The target is an isochorismatase-like domain-containing protein from Alphaproteobacteria, possibly a single domain of it. Its binding site consists mostly of loops, which present hydrophobic side chains, charged groups and exposed backbone to a 64-residue minibinder.

Target sequence: MPNANETAMIVIDVQNGILPAGDGPRNVAAAKALDGVVARLADLQARARAAGATLIHVQHDAADDHRLAKGTPGWEIRRELTPQPGELVVHKTTCDSFLETGLKQALLDGGIRHVIIGGCMTPFCIDTSVRSAIAHGFDVTLVGDGHTTCDMGDLTFEQIIDHHNIVLGWFGTAQNKVTVKKAADAL

Starting binder: MVEIKEGNTYDEFVADAEAQERKDLAEAAKIKSKKERKAAEKKAERDSRRSQTAAFEKHFRGVI

The binder's first helix lies along target residues 20–27 and reaches target R67. Its second helix passes target residues 151–154, and its tail ends near target H60 and F124. All structures here are computed, and outcomes reflect predicted interface quality rather than measured affinity. Changes are always in the binder, and the baseline is the best design so far, initially the starting one.

## Design 1: positions 18, 60 and 64

With E to Q at position 18, F to W at position 60 and I to W at position 64, predicted binding is stronger. Q18 keeps a hydrogen bond to target N27 and bonds to the target backbone at A21 instead of D23 and G24. Being neutral, it probably relieves repulsion from target D23. W60 trades target R67 for L68 and M121, while W64 extends to target I18, M121 and C125. No single change can take the credit, and all three enter the baseline.

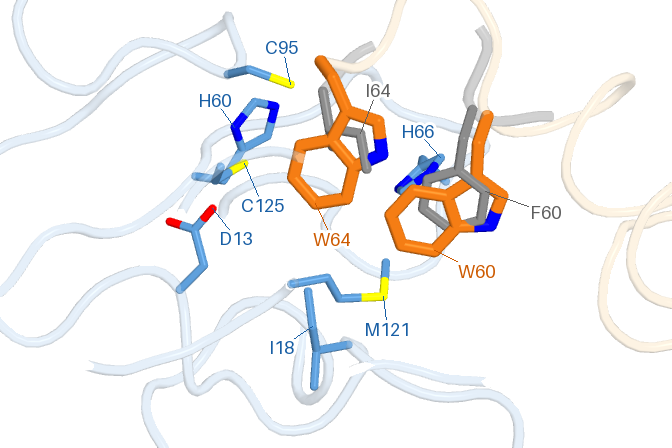
I to W at 64 and F to W at 60 near target I18, H60, H66 and M121, with old side chains gray, new ones orange and target residues blue. Throughout, dashed lines are the polar contacts of just the one model drawn; the discussion ignores those that don't recur across predictions.

## Design 2: positions 10 and 11

Changing Y to H at position 10 and D to N at position 11 scores far below the baseline. Y10 rests against target P20 and R67, and D11 forms a salt bridge with that arginine. A smaller, more polar ring and a neutral amide may both suit this spot poorly, but the variant's placement is too uncertain to tell.

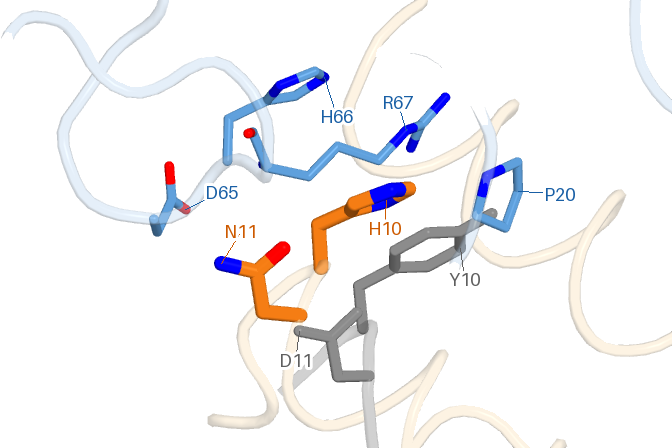
Y to H at 10 and D to N at 11, beside target P20 and R67.

## Design 3: positions 18 and 45

Q to L at position 18, with E to K at position 45, is predicted to be very damaging. L18 still touches target G22 but cannot hydrogen-bond to A21 or N27. On the second helix, K45 gives up the salt bridge to target R26 and finds no steady partner. Either loss could contribute.

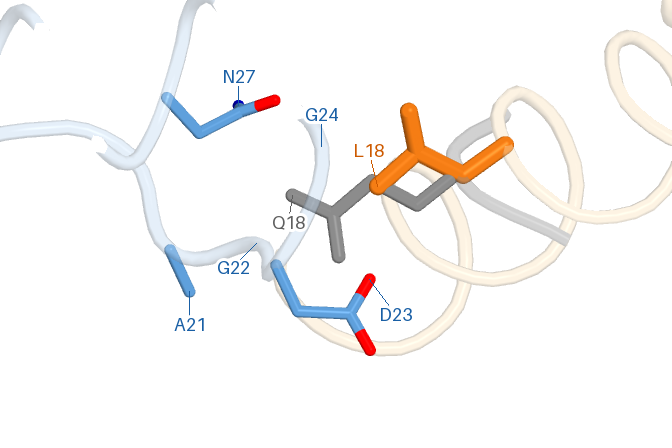
Q to L at 18, beside target A21 through G24 and N27.

## Design 4: positions 22 and 56

Predicted binding is much weaker with R to M at position 22 and F to Y at position 56. Methionine cannot replace R22's salt bridge to target D23. F56 sits among target M121, F124 and M152, where an added hydroxyl may be costly to bury. Without a reliable pose, both explanations remain tentative.

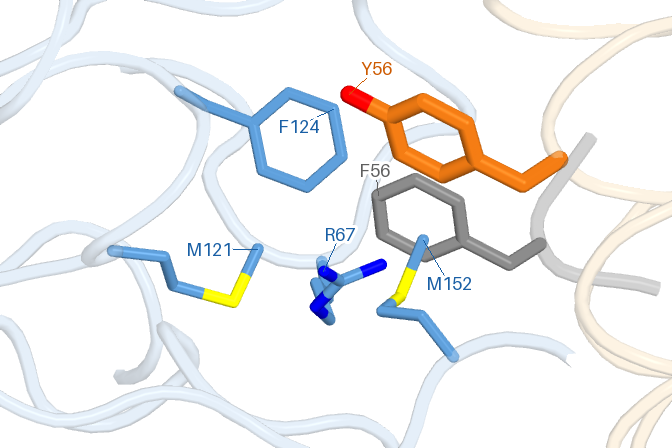
F to Y at 56, near target M121, F124 and M152.

## Design 5: positions 53, 56 and 64

This design combines T to Y at position 53, F to V at position 56 and W to F at position 64, and scores far below the baseline. Its docking is unresolved. Tyrosine adds bulk where T53 meets target M152 and G153, while the other changes shrink hydrophobic side chains facing target M121 and F124. Valine may be too short to stand in for F56.

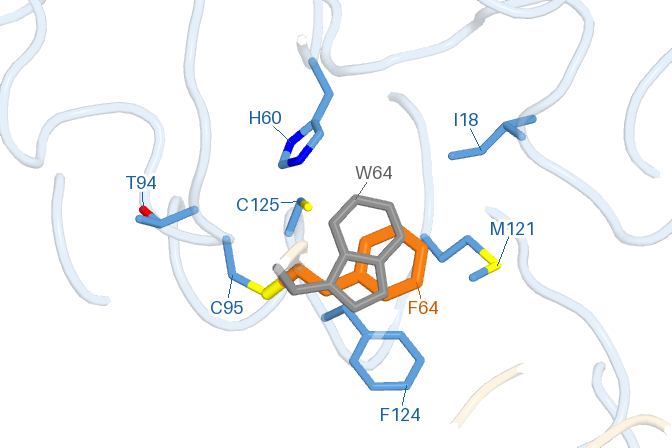
W to F at 64, near target H60, C95, M121 and F124.

## Design 6: positions 36 and 64

E to K at position 36 and W to L at position 64 are together predicted to be advantageous. Residue 36 has no steady target contact in either form. L64 keeps target H60 and F124 but gives up tryptophan's wider reach, so contacts alone do not explain the gain. Leucine may fit more comfortably, or the new charge may act indirectly. Both changes carry forward.

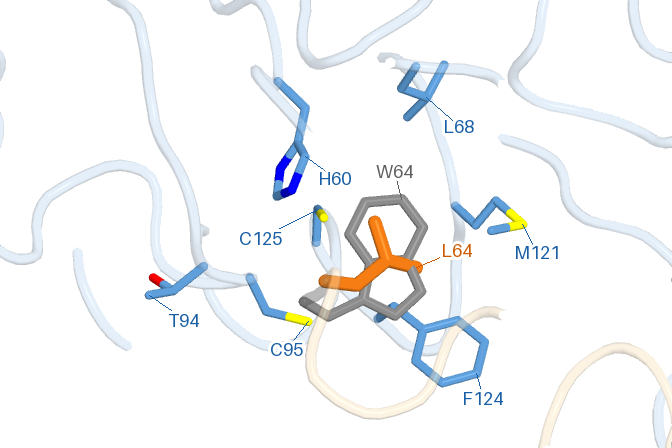
W to L at 64, near target H60, C95 and F124.

## Design 7: positions 11 and 53

With D to W at position 11 and T to S at position 53, predicted binding is far weaker, and the binder cannot be placed with confidence. Tryptophan removes the charge that pairs with target R67. Serine keeps a hydroxyl but lacks threonine's methyl group beside target G153. As in design 2, the lost salt bridge is a plausible cause.

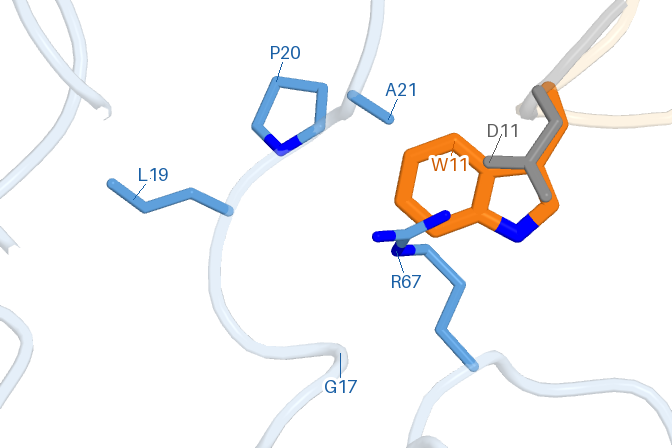
D to W at 11, laid onto the earlier design's pose near target P20, A21 and R67.

## Design 8: positions 46 and 60

R to Y at position 46 plus W to Y at position 60 scores far below the baseline. R46 only grazes target D154, whereas W60 nestles against target I18, H66, L68 and M121. The smaller, more polar tyrosine may fill that space poorly, though no dependable pose shows this.

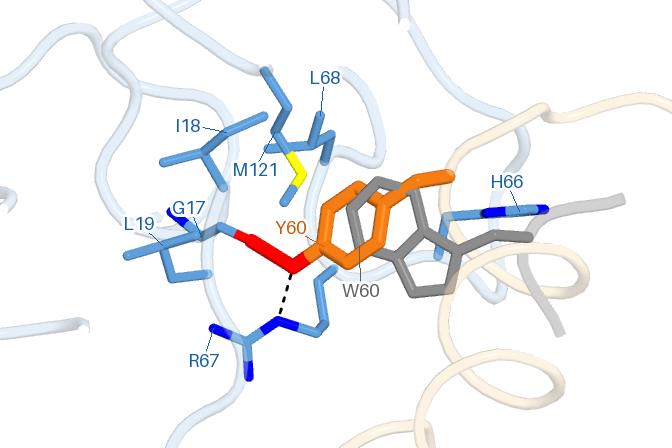
W to Y at 60, near target I18, H66, L68 and M121.

## Design 9: positions 8, 10 and 64

Making N to Q at position 8, Y to F at position 10 and L to W at position 64 leaves predicted binding weaker. Residue 8 stays off the interface, and F10 keeps tyrosine's contacts with target P20 and R67. W64 again spreads to target I18, C95, M121 and C125. Alongside design 6, this suggests that leucine suits the position better despite touching less, although neither comparison isolates it.

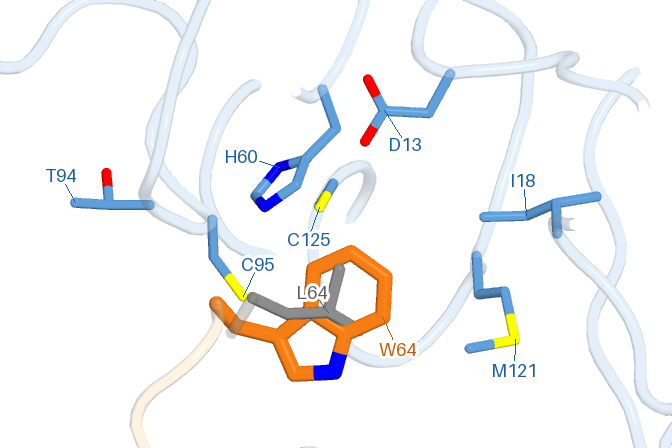
L to W at 64, near target I18, H60, C95 and M121.

## Design 10: positions 49 and 53

The pairing of R to V at position 49 and T to F at position 53 is predicted to be tolerated, scoring about level with the baseline. V49 loses the salt bridge to target D151 but touches it and R26. F53 lies against target M152 and G153, without threonine's hydrogen bond to the G153 backbone. New packing may offset the lost polar bonds. The baseline is unchanged.

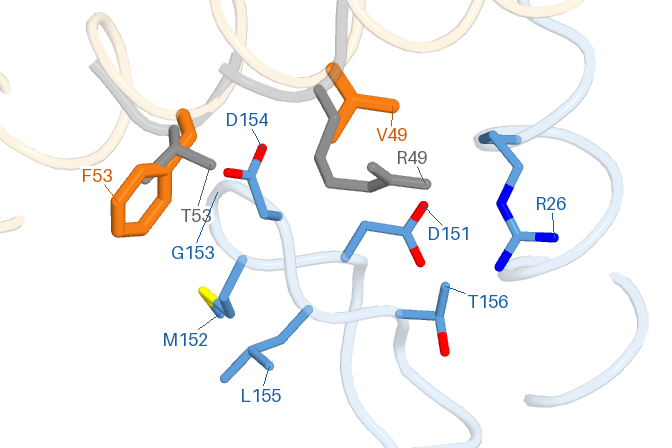
R to V at 49 and T to F at 53, near target R26 and D151 through D154.

## Design 11: positions 56 and 60

F to Y at position 56 and W to E at position 60 are predicted to be severely damaging together. No trustworthy pose emerges. Both changes bring polar groups into the largely hydrophobic patch around target M121, and burying glutamate's charge is likely to be especially costly.

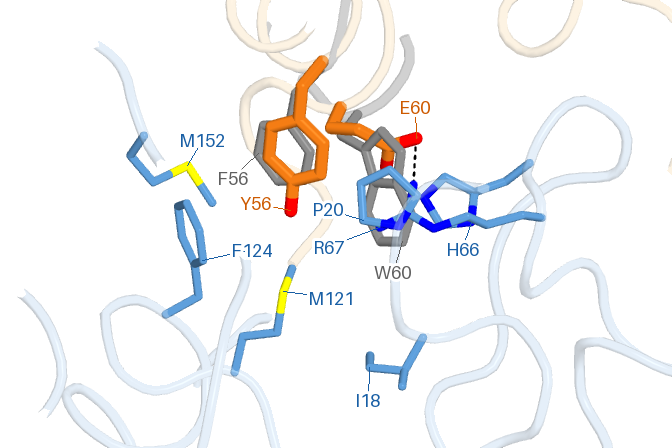
F to Y at 56 and W to E at 60, near target I18, H66, M121 and F124.

## Design 12: positions 10 and 13

With Y to F at position 10 and F to N at position 13, the design scores above the baseline. F10 still meets target P20 and R67, and residue 13 has no steady target contact before or after. Elsewhere, binder F56 shifts from target M121 and F124 to P20 and C150, and W60 gains target R67. The binder may be settling differently, but the cause is unclear, especially as F10 also appears in design 9. Both changes join the baseline.

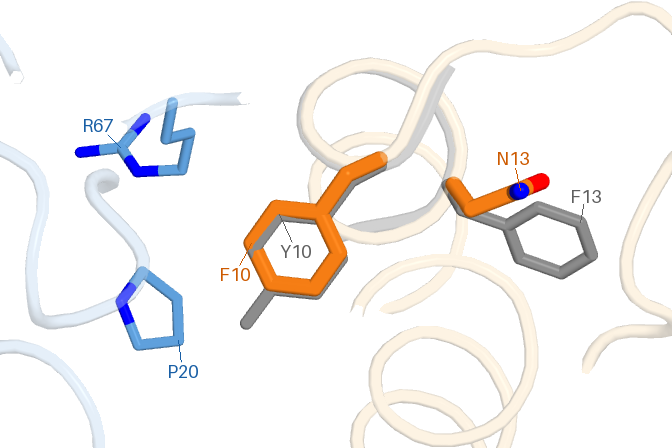
Y to F at 10 and F to N at 13, with target P20 and R67.

## Design 13: positions 10 and 52

Predicted binding is much weaker after F to E at position 10 and Q to Y at position 52. Glutamate offers no flat face for target P20 and R67, and tyrosine replaces the amide that hydrogen-bonds to target N27. The pose is too uncertain to separate these effects.

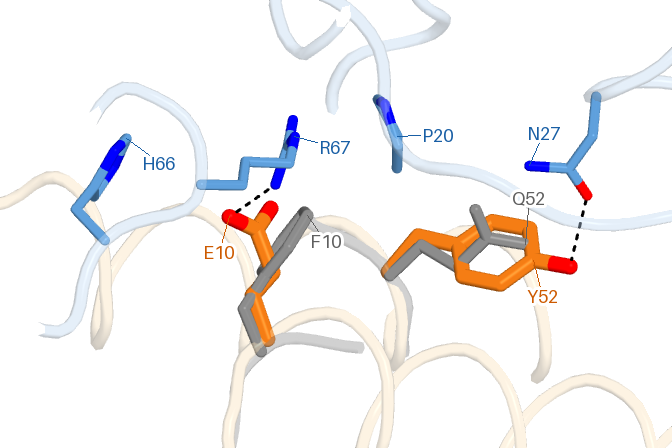
F to E at 10 and Q to Y at 52, near target P20, N27 and R67.

## Design 14: positions 10 and 63

F to L at position 10 and V to I at position 63 score far below the baseline, with no convincing placement. V63 touches target H66 and hydrogen-bonds through its backbone to target H60. Although both changes preserve hydrophobicity, isoleucine may crowd this spot, or leucine may be a poor substitute for the ring against target P20.

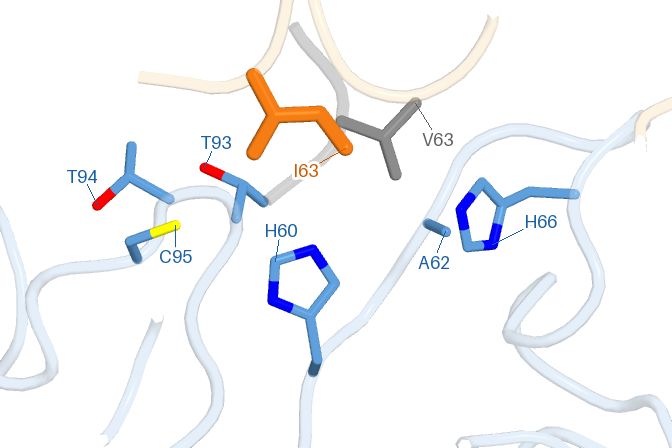
V to I at 63, near target H60 and H66.

## Design 15: positions 10, 18 and 46

Together, F to A at position 10, Q to T at position 18 and R to I at position 46 are predicted to be highly damaging. Neither A10 nor I46 holds a steady target contact. The shorter T18 hydrogen-bonds to target D23 instead of A21 and N27. Binder F56, W60 and L64 also lose contacts, suggesting a wider loosening. The baseline stands.

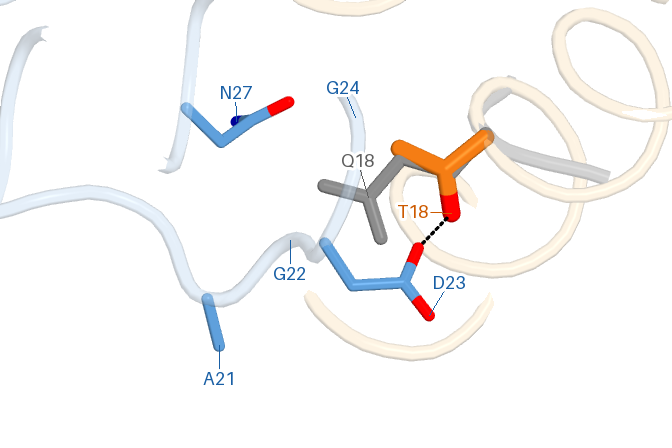
Q to T at 18, beside target A21 through G24 and N27.

## What the target wants

Design 12 is the best overall and scores far above the start, with a confidently modelled interface.

Final binder: MVEIKEGNTFDENVADAQAQERKDLAEAAKIKSKKKRKAAEKKAERDSRRSQTAAFEKHWRGVL

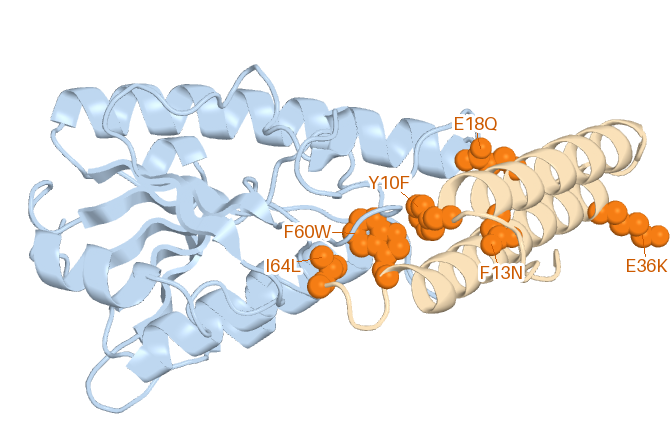
The final complex, with the target pale blue, the binder pale orange and side chains that differ from the start as orange spheres.

Because changes always come in groups, each positional preference is an inference. The predictions favor a hydrophobic core of binder F56, W60, V63 and L64 facing target I18, H60, H66, M121, F124 and M152. At binder position 10, they favor a phenylalanine or tyrosine ring against target P20 and R67.

Around that core, they favor matched polar groups: binder D11 with target R67, binder R22 with target D23, and the neutral amides of binder Q18 and Q52 with target N27. Binder positions 49 and 53 appear more permissive, accepting valine and phenylalanine together.

The predictions argue against removing the acid at 11, losing the six-membered ring at 10, shortening 18, reversing the charge at 45, or putting more polar side chains at 56 and 60. Extra bulk is no sure gain either: at 64, designs with leucine score above their close relatives with tryptophan.